# Reading a nanobody interface on a core-binding domain

The starting design was a 125-residue nanobody modelled against a largely helical face of a core-binding (CB) domain-containing protein from Lachnospiraceae. Nothing was measured experimentally: structures and binding effects alike were computational predictions.

Target sequence: MNEHLSAFVGYLTDKEKSKSTIESYTRYVKKFLKYVDGNEITKELVMQYRELLERKGSAYSTINLILISINCYFLILEFDLKITD

Starting nanobody: QVQLQESGGGLVQPGGSLRLSCAASGFTVSNAIAGWFRQAPGKEREFVAASLQRVGVTNYADSVKGRFTISTDNAKNTVYLQMNSLNSGDTAVYYCAAHIVRGIYTLGGTGMDYWGQGTQVTVSS

Predicted starting complex, target first:
Amino acid sequence: MNEHLSAFVGYLTDKEKSKSTIESYTRYVKKFLKYVDGNEITKELVMQYRELLERKGSAYSTINLILISINCYFLILEFDLKITD
Amino acid sequence: QVQLQESGGGLVQPGGSLRLSCAASGFTVSNAIAGWFRQAPGKEREFVAASLQRVGVTNYADSVKGRFTISTDNAKNTVYLQMNSLNSGDTAVYYCAAHIVRGIYTLGGTGMDYWGQGTQVTVSS
């Protein structure tokens, strides 16, 4: 499937996160990537997604976990890019 | 101004150990992707090890897994590479490298931004 998503899951597994945490973070990232629909990911797009979640009435704690999952995904992407020659 | 200075290289017998140090200035290693690369004569530079403390991720080249350990001392702003069970295939110039993470949603290109001058490691029989 998505090699970046597989690396993300591998990273969470290596950090000994619970299976339920891995499943939740992965689900959050998949929903975000579906919202992106292949468009370029920008800070503005992430902020639009946050506003959508707020309008849908998601709890602050849930929105924070979703954003943490997305942020972690991007940091791992950047890591993989920078160690690649 | 960003600077990376490697030290700890030298001549070692097969099976021996060395610890490389990389003193960083101009940025905080805890906020960076930091790592080690090496280049043997006549070969392309290759990835050895790297870490990103912000998310606790570490990666190693398959050829060094189980033998090499990357670590940091944040108080000294220094990155280490502990190299054990050295063999002749580990002979190379070892470079410290870093990328300062500036924006989470802004992806750059491949490759590290800053490089040290390198330290020679020679494994001889």

Numbering ran sequentially along each chain, following no antibody scheme. Residues below belong to the nanobody unless marked as the target's.

CDR2 covered target Tyr11, Leu75 and Phe79, while framework Phe37 and Phe47 met target Ile83. Ile33 of CDR1 lay against target Glu78, Phe79 and Lys82, and CDR3 made polar contacts with both charged residues. Each mutant was built on, and compared with, the best design so far, called the template.

## CDR2 and the surface around target Phe79

The first mutant changed leucine 52 to lysine and histidine 99 to arginine. Leu52 had covered target Leu75 and Phe79; His99 had hydrogen-bonded to target Glu78. It scored far below the template, with no reliable binding pose. Burying a charge against hydrophobic residues was one plausible cause.

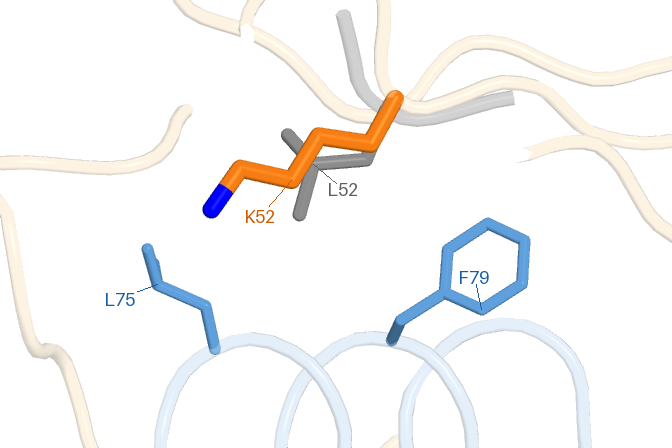
Leucine 52 to lysine, overlaid on the template's pose by target Leu75 and Phe79 (old side chain gray, new orange, target blue). Each close-up shows one of several predicted models, with close polar atoms joined by dashes; the discussion ignores those that don't recur across predictions.

Next came valine 57 to serine and asparagine 59 to arginine. Both originals touched target Phe79, with Val57 also reaching target Tyr11 and Asn59 target Ile83. The pair scored above the template and replaced it. Those contacts survived, and Arg59 added a salt bridge to target Asp80, a likely contributor, although CDR3 also gained bonds to target Glu78.

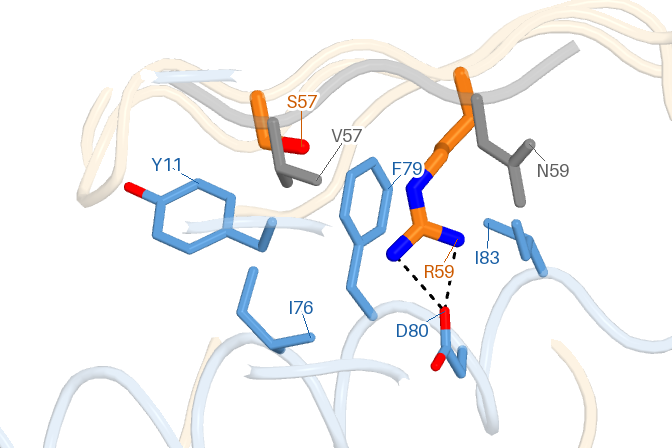
Valine 57 to serine and asparagine 59 to arginine, near target Tyr11, Phe79 and Asp80.

Serine 51 to aspartate, valine 55 to isoleucine and glycine 111 to alanine followed. Ser51 had grazed target Phe79, Val55 had contacted target Tyr11 and Leu75, and Gly111 had bonded backbone to backbone with target Leu81 and Thr84. The mutant scored below the template. Ile55 reached target Ile76, but Ala111 traded both backbone bonds for one to target Lys82, perhaps because its methyl group restricted the loop.

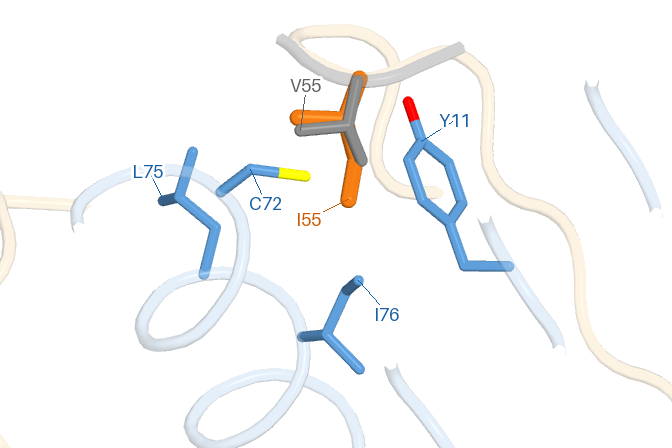
Valine 55 to isoleucine, beside target Tyr11, Leu75 and Ile76.

Arginine 59 to phenylalanine, glycine 103 to tyrosine and threonine 110 to arginine altered partners of target Asp80, Glu78 and Thr84, respectively. Together they scored far below the template. The salt bridge and position 103's backbone bond disappeared, and the aromatic rings apparently offered little compensation.

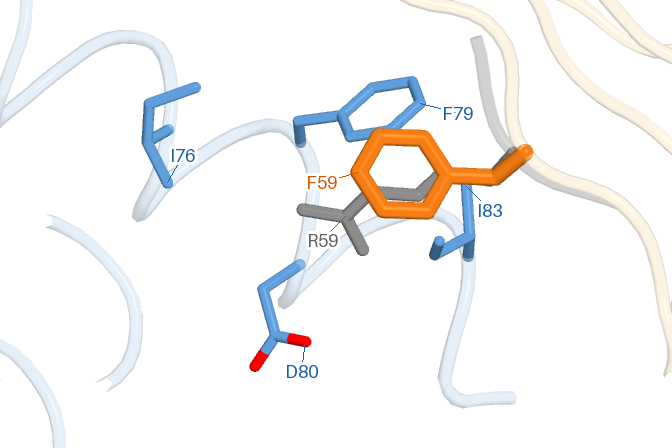
Arginine 59 to phenylalanine, by target Phe79 and Asp80.

Ile33 and Leu52 both rested on target Phe79, while Gly111 held the target's backbone. Changing isoleucine 33 to proline, leucine 52 to glutamate and glycine 111 to methionine gave a score far below the template's. No dependable pose emerged; backbone strain or buried charge could have been responsible.

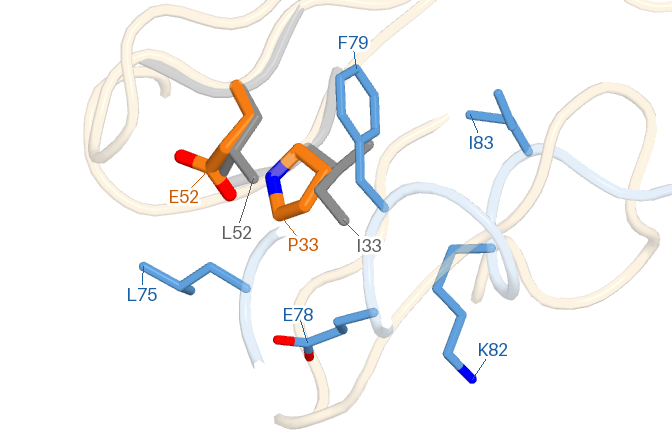
Isoleucine 33 to proline and leucine 52 to glutamate, overlaid near target Leu75, Glu78 and Phe79.

Reverting arginine 59 to asparagine, alongside threonine 110 to serine, replaced residues touching target Asp80 and Thr84. This scored below the template. Ser110 hydrogen-bonded to target Asp85, but neutral Asn59 lacked the salt bridge, suggesting that the charge pair mattered.

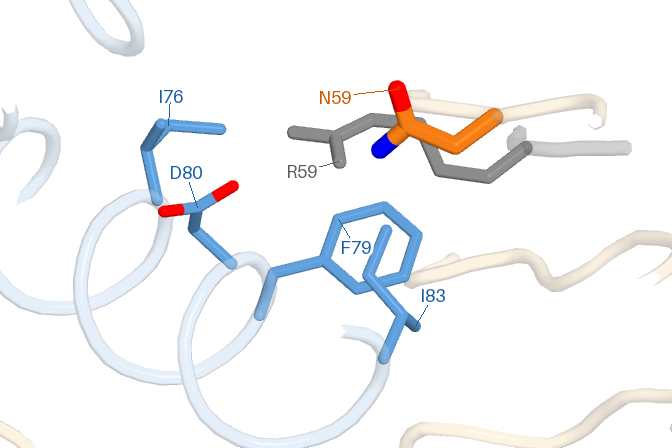
Arginine 59 to asparagine, near target Phe79, Asp80 and Ile83.

## CDR3 and its neighbors at the interface

One mutant combined valine 55 to isoleucine, serine 57 to glycine, arginine 102 to phenylalanine and threonine 106 to alanine. The first two positions had touched target Tyr11; the others had hydrogen-bonded to target Glu78. It scored below the template. Ile55 again reached target Ile76, but lost bonds to target Glu78 and thinner packing at position 57 probably outweighed that.

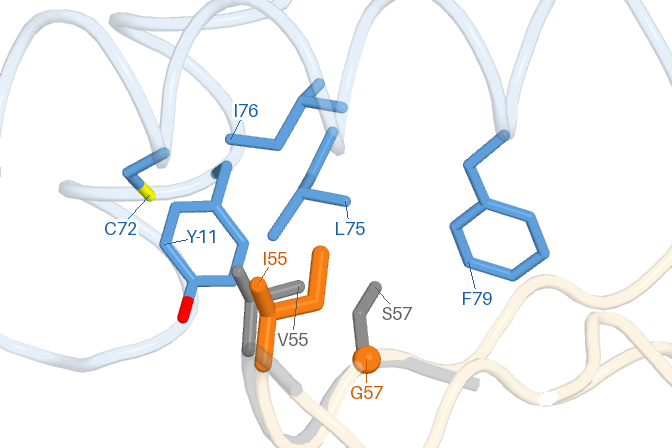
Valine 55 to isoleucine and serine 57 to glycine, by target Tyr11, Ile76 and Phe79.

Serine 51 to arginine, arginine 54 to glycine, arginine 59 to phenylalanine and tyrosine 105 to asparagine came together. The CDR2 residues had contacted target Leu75, Phe79 and Asp80 between them, and Tyr105 target Ile41, Thr42, Lys43 and Val46. The result scored far below the template. Without a credible pose, the cause remained unresolved.

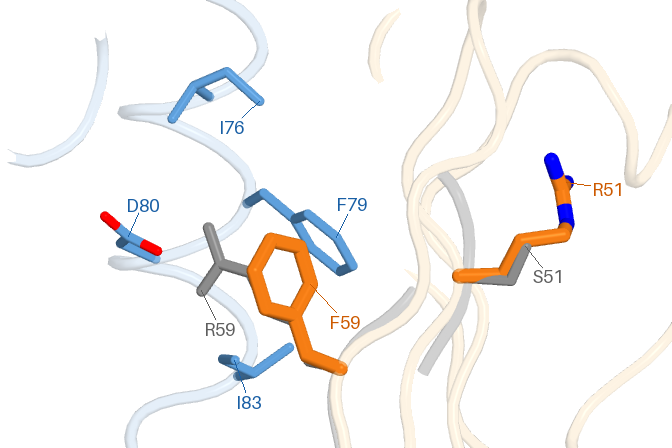
Arginine 59 to phenylalanine and serine 51 to arginine, overlaid by target Phe79 and Asp80.

Gly109 had brushed target Leu81 and Lys82, and Thr110 had rested on target Thr84. Glycine 109 to tryptophan with threonine 110 to histidine scored below the template. Both new residues formed hydrogen bonds, to target Lys82 and Leu81 respectively, so the contacts did not explain the decline.

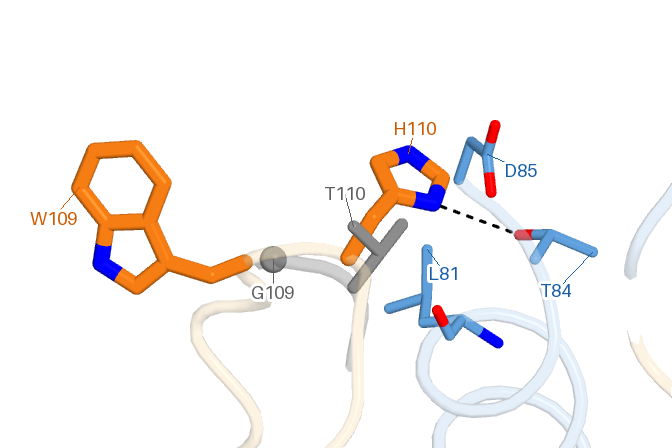
Glycine 109 to tryptophan and threonine 110 to histidine, near target Leu81 and Thr84.

Serine 57 to glycine, tyrosine 105 to proline and glycine 111 to arginine involved partners of target Tyr11, the patch around target Lys43, and the target's backbone. This mutant scored far below the template. Pro105 sat against target Phe74 and Glu78, and Arg111 lost the paired backbone bonds, suggesting an unfavorably rearranged CDR3.

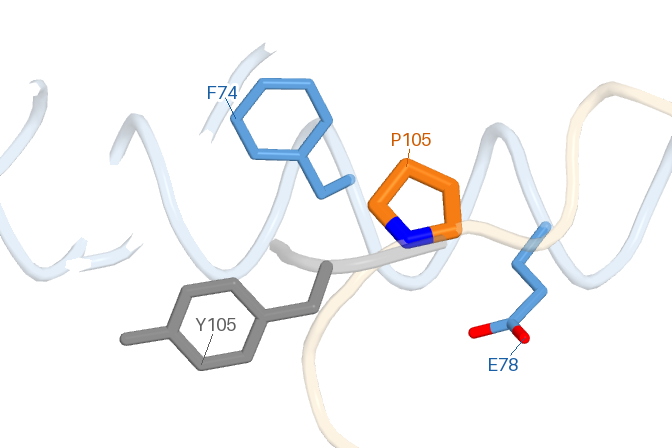
Tyrosine 105 to proline by target Phe74 and Glu78, with the old binder overlaid on the new pose.

The next changes were valine 55 to isoleucine, valine 101 to asparagine, tyrosine 105 to glycine and glycine 108 to threonine. Both valines had touched target Leu75, Tyr105 had covered the target's Lys43 patch, and Gly108 had lacked a steady partner. Scoring above the template, this mutant took its place. Ile55 added target Ile76, Asn101 hydrogen-bonded to target Glu78, and Leu107 settled against target Phe74, Glu78 and Leu81. Removing the tyrosine may have let CDR3 repack, though no change was isolated.

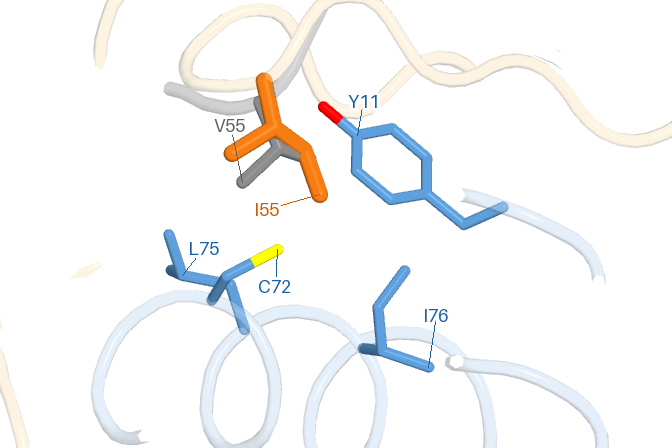
Valine 55 to isoleucine, among target Tyr11, Cys72, Leu75 and Ile76.

## Around target Glu78, Asp80 and Lys82

Threonine 58 to tyrosine, arginine 59 to valine and histidine 99 to arginine replaced a residue skimming target Phe79 and the partners of target Asp80 and Glu78. The score fell far below the template's, and the pose became uncertain. Both Arg99 mutants fared this way, hinting that fit mattered more there than positive charge.

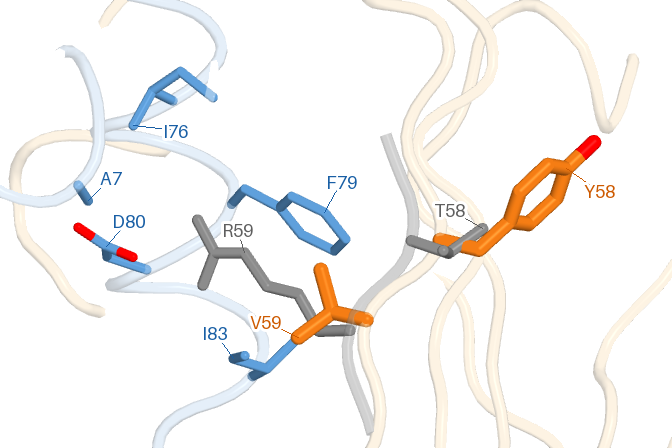
Threonine 58 to tyrosine and arginine 59 to valine, overlaid near target Phe79 and Asp80.

Ser57 lay against target Tyr11 and Phe79, Gly103 grazed target Phe74, and Asp113 formed a salt bridge with target Lys82. Serine 57 to tryptophan, glycine 103 to proline and aspartate 113 to glutamate scored far below the template, yielding no trustworthy pose. Charge was preserved, so bulk or loop stiffness seemed likelier causes.

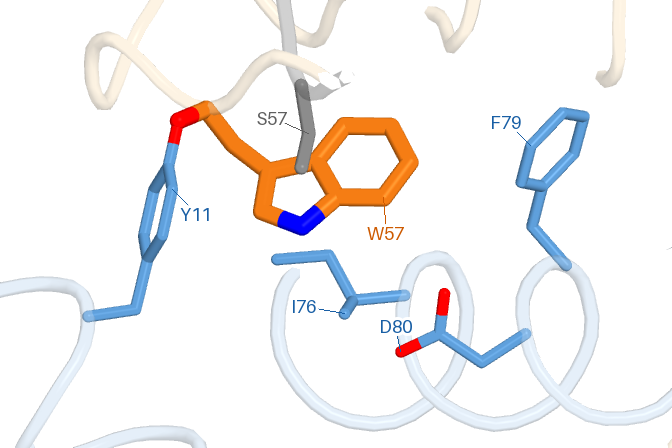
Serine 57 to tryptophan, beside target Tyr11 and Phe79.

Leucine 52 to arginine and isoleucine 55 to aspartate, both over target Leu75, accompanied glycine 111 to serine and aspartate 113 to tyrosine, both at partners of target Lys82. The mutant scored far below the template and could not be placed reliably. Charging the hydrophobic patch while removing a salt bridge probably disrupted both regions.

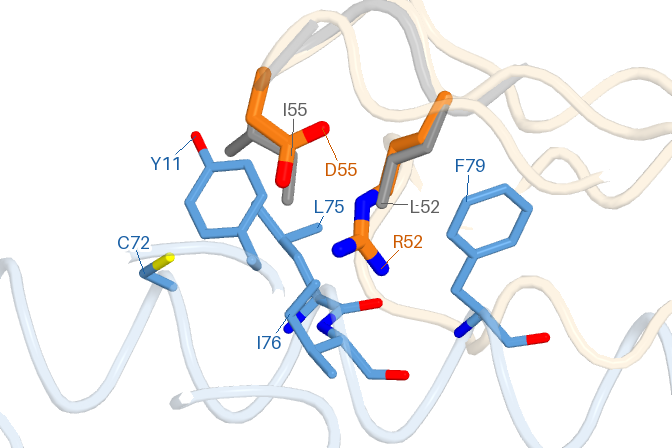
Leucine 52 to arginine and isoleucine 55 to aspartate, overlaid by target Tyr11, Leu75 and Phe79.

## The rim of CDR2

Serine 51 to leucine and glycine 56 to methionine altered a glancing contact with target Phe79 and a residue whose backbone bonded to target Lys15. The pair scored about level with the template, which was kept. Both contacts persisted, presumably because neither depended much on the side chain.

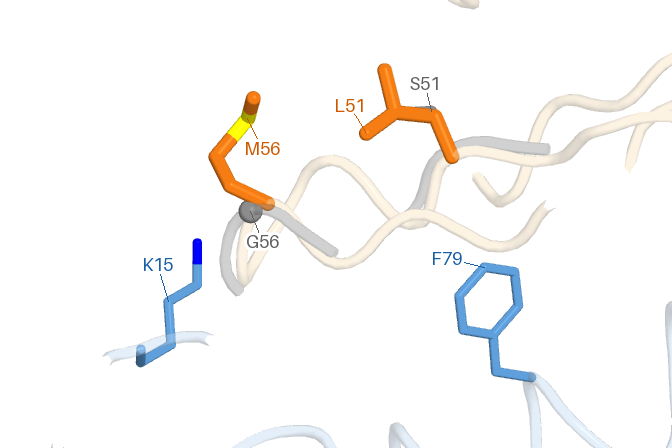
Serine 51 to leucine and glycine 56 to methionine, near target Lys15 and Phe79.

Serine 57 to valine, threonine 110 to tyrosine and aspartate 113 to glutamine changed residues touching target Tyr11 and Phe79, target Leu81 and target Lys82, respectively. They scored far below the template. Val57 and Tyr110 retained their partners, but Gln113 had none, making the lost salt bridge the leading suspect.

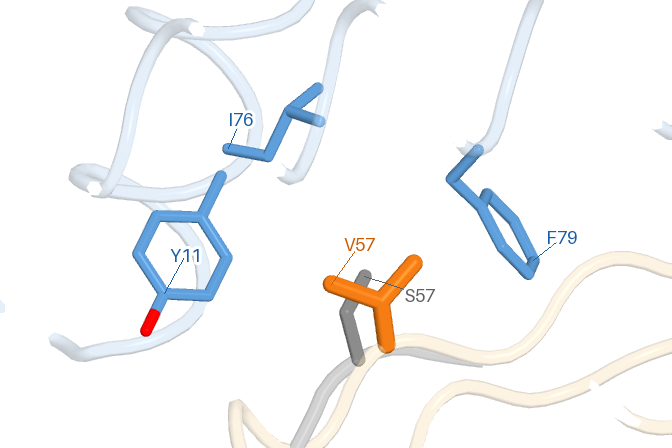
Serine 57 to valine, by target Tyr11, Ile76 and Phe79.

Arg54 only brushed target Leu75, whereas Arg59 paired with target Asp80. With arginine 54 to histidine and arginine 59 to methionine, the design scored far below the template and lacked a convincing pose. Methionine's inability to form that charge pair offered a possible reason.

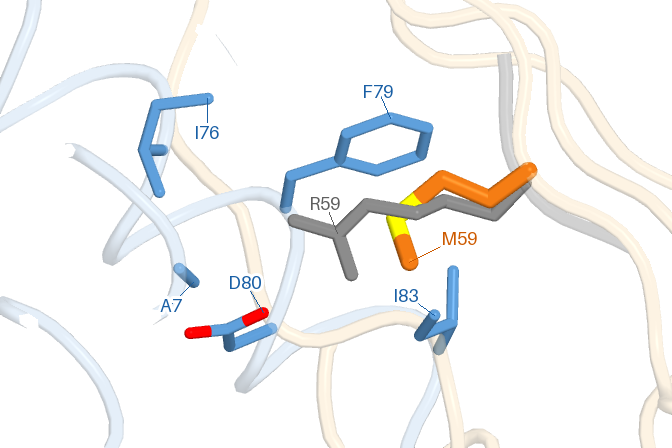
Arginine 59 to methionine, overlaid beside target Phe79, Asp80 and Ile83.

Serine 51 to leucine and glycine 56 to methionine, at target Phe79 and Lys15, returned with glutamine 53 to serine, at a position without steady target contact. This mutant scored above the template and succeeded it. Contacts at all three positions stayed the same, while a backbone bond to target Lys82 moved from Gly109 to Thr108. Comparison with the earlier pair pointed to Ser53, perhaps acting through loop shape, since its contacts offered no explanation.

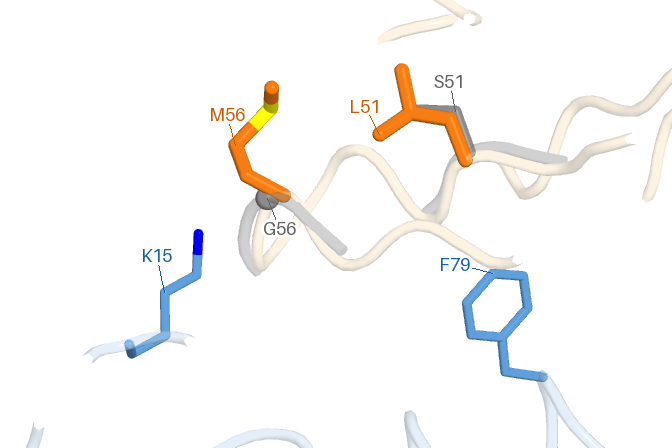
Glycine 56 to methionine and serine 51 to leucine, with target Lys15 and Phe79.

## The whole interface

That mutant was the best overall, scoring far above the start with a confidently predicted interface. It carried Leu51, Ser53, Ile55, Met56, Ser57, Arg59, Asn101, Gly105 and Thr108.

Final nanobody: QVQLQESGGGLVQPGGSLRLSCAASGFTVSNAIAGWFRQAPGKEREFVAALLSRIMSTRYADSVKGRFTISTDNAKNTVYLQMNSLNSGDTAVYYCAAHINRGIGTLTGTGMDYWGQGTQVTVSS

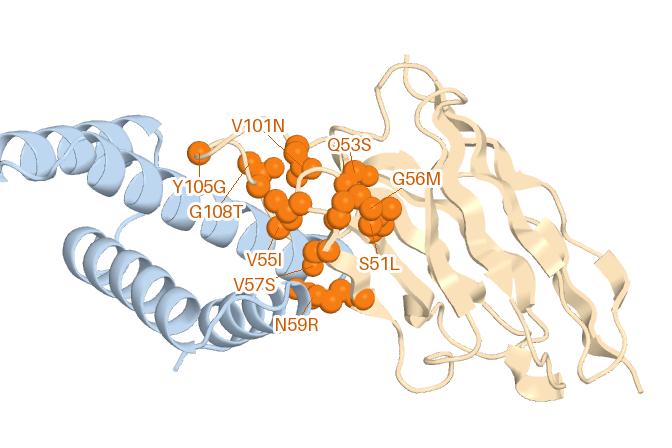
The final complex, with the target pale blue, the nanobody pale orange and changed side chains as orange spheres.

The predictions favored hydrophobic side chains at 33, 52 and 55 over the patch formed by target Tyr11, Leu75 and Phe79, with a small residue at 57 and framework phenylalanines on target Ile83. Around this, they favored matched polar partners: Arg59 for target Asp80, Asp113 for target Lys82, and His99 and Asn101 for target Glu78. Glycine at 111 suited backbone pairing with target Leu81 and Thr84, while Ile104 and Leu107 covered target Phe74.

They disfavored mutants that put charge at 52 or 55, removed either salt bridge, placed arginine at 99 or added a side chain at 111. Because those changes always came with others, each warning remained an inference.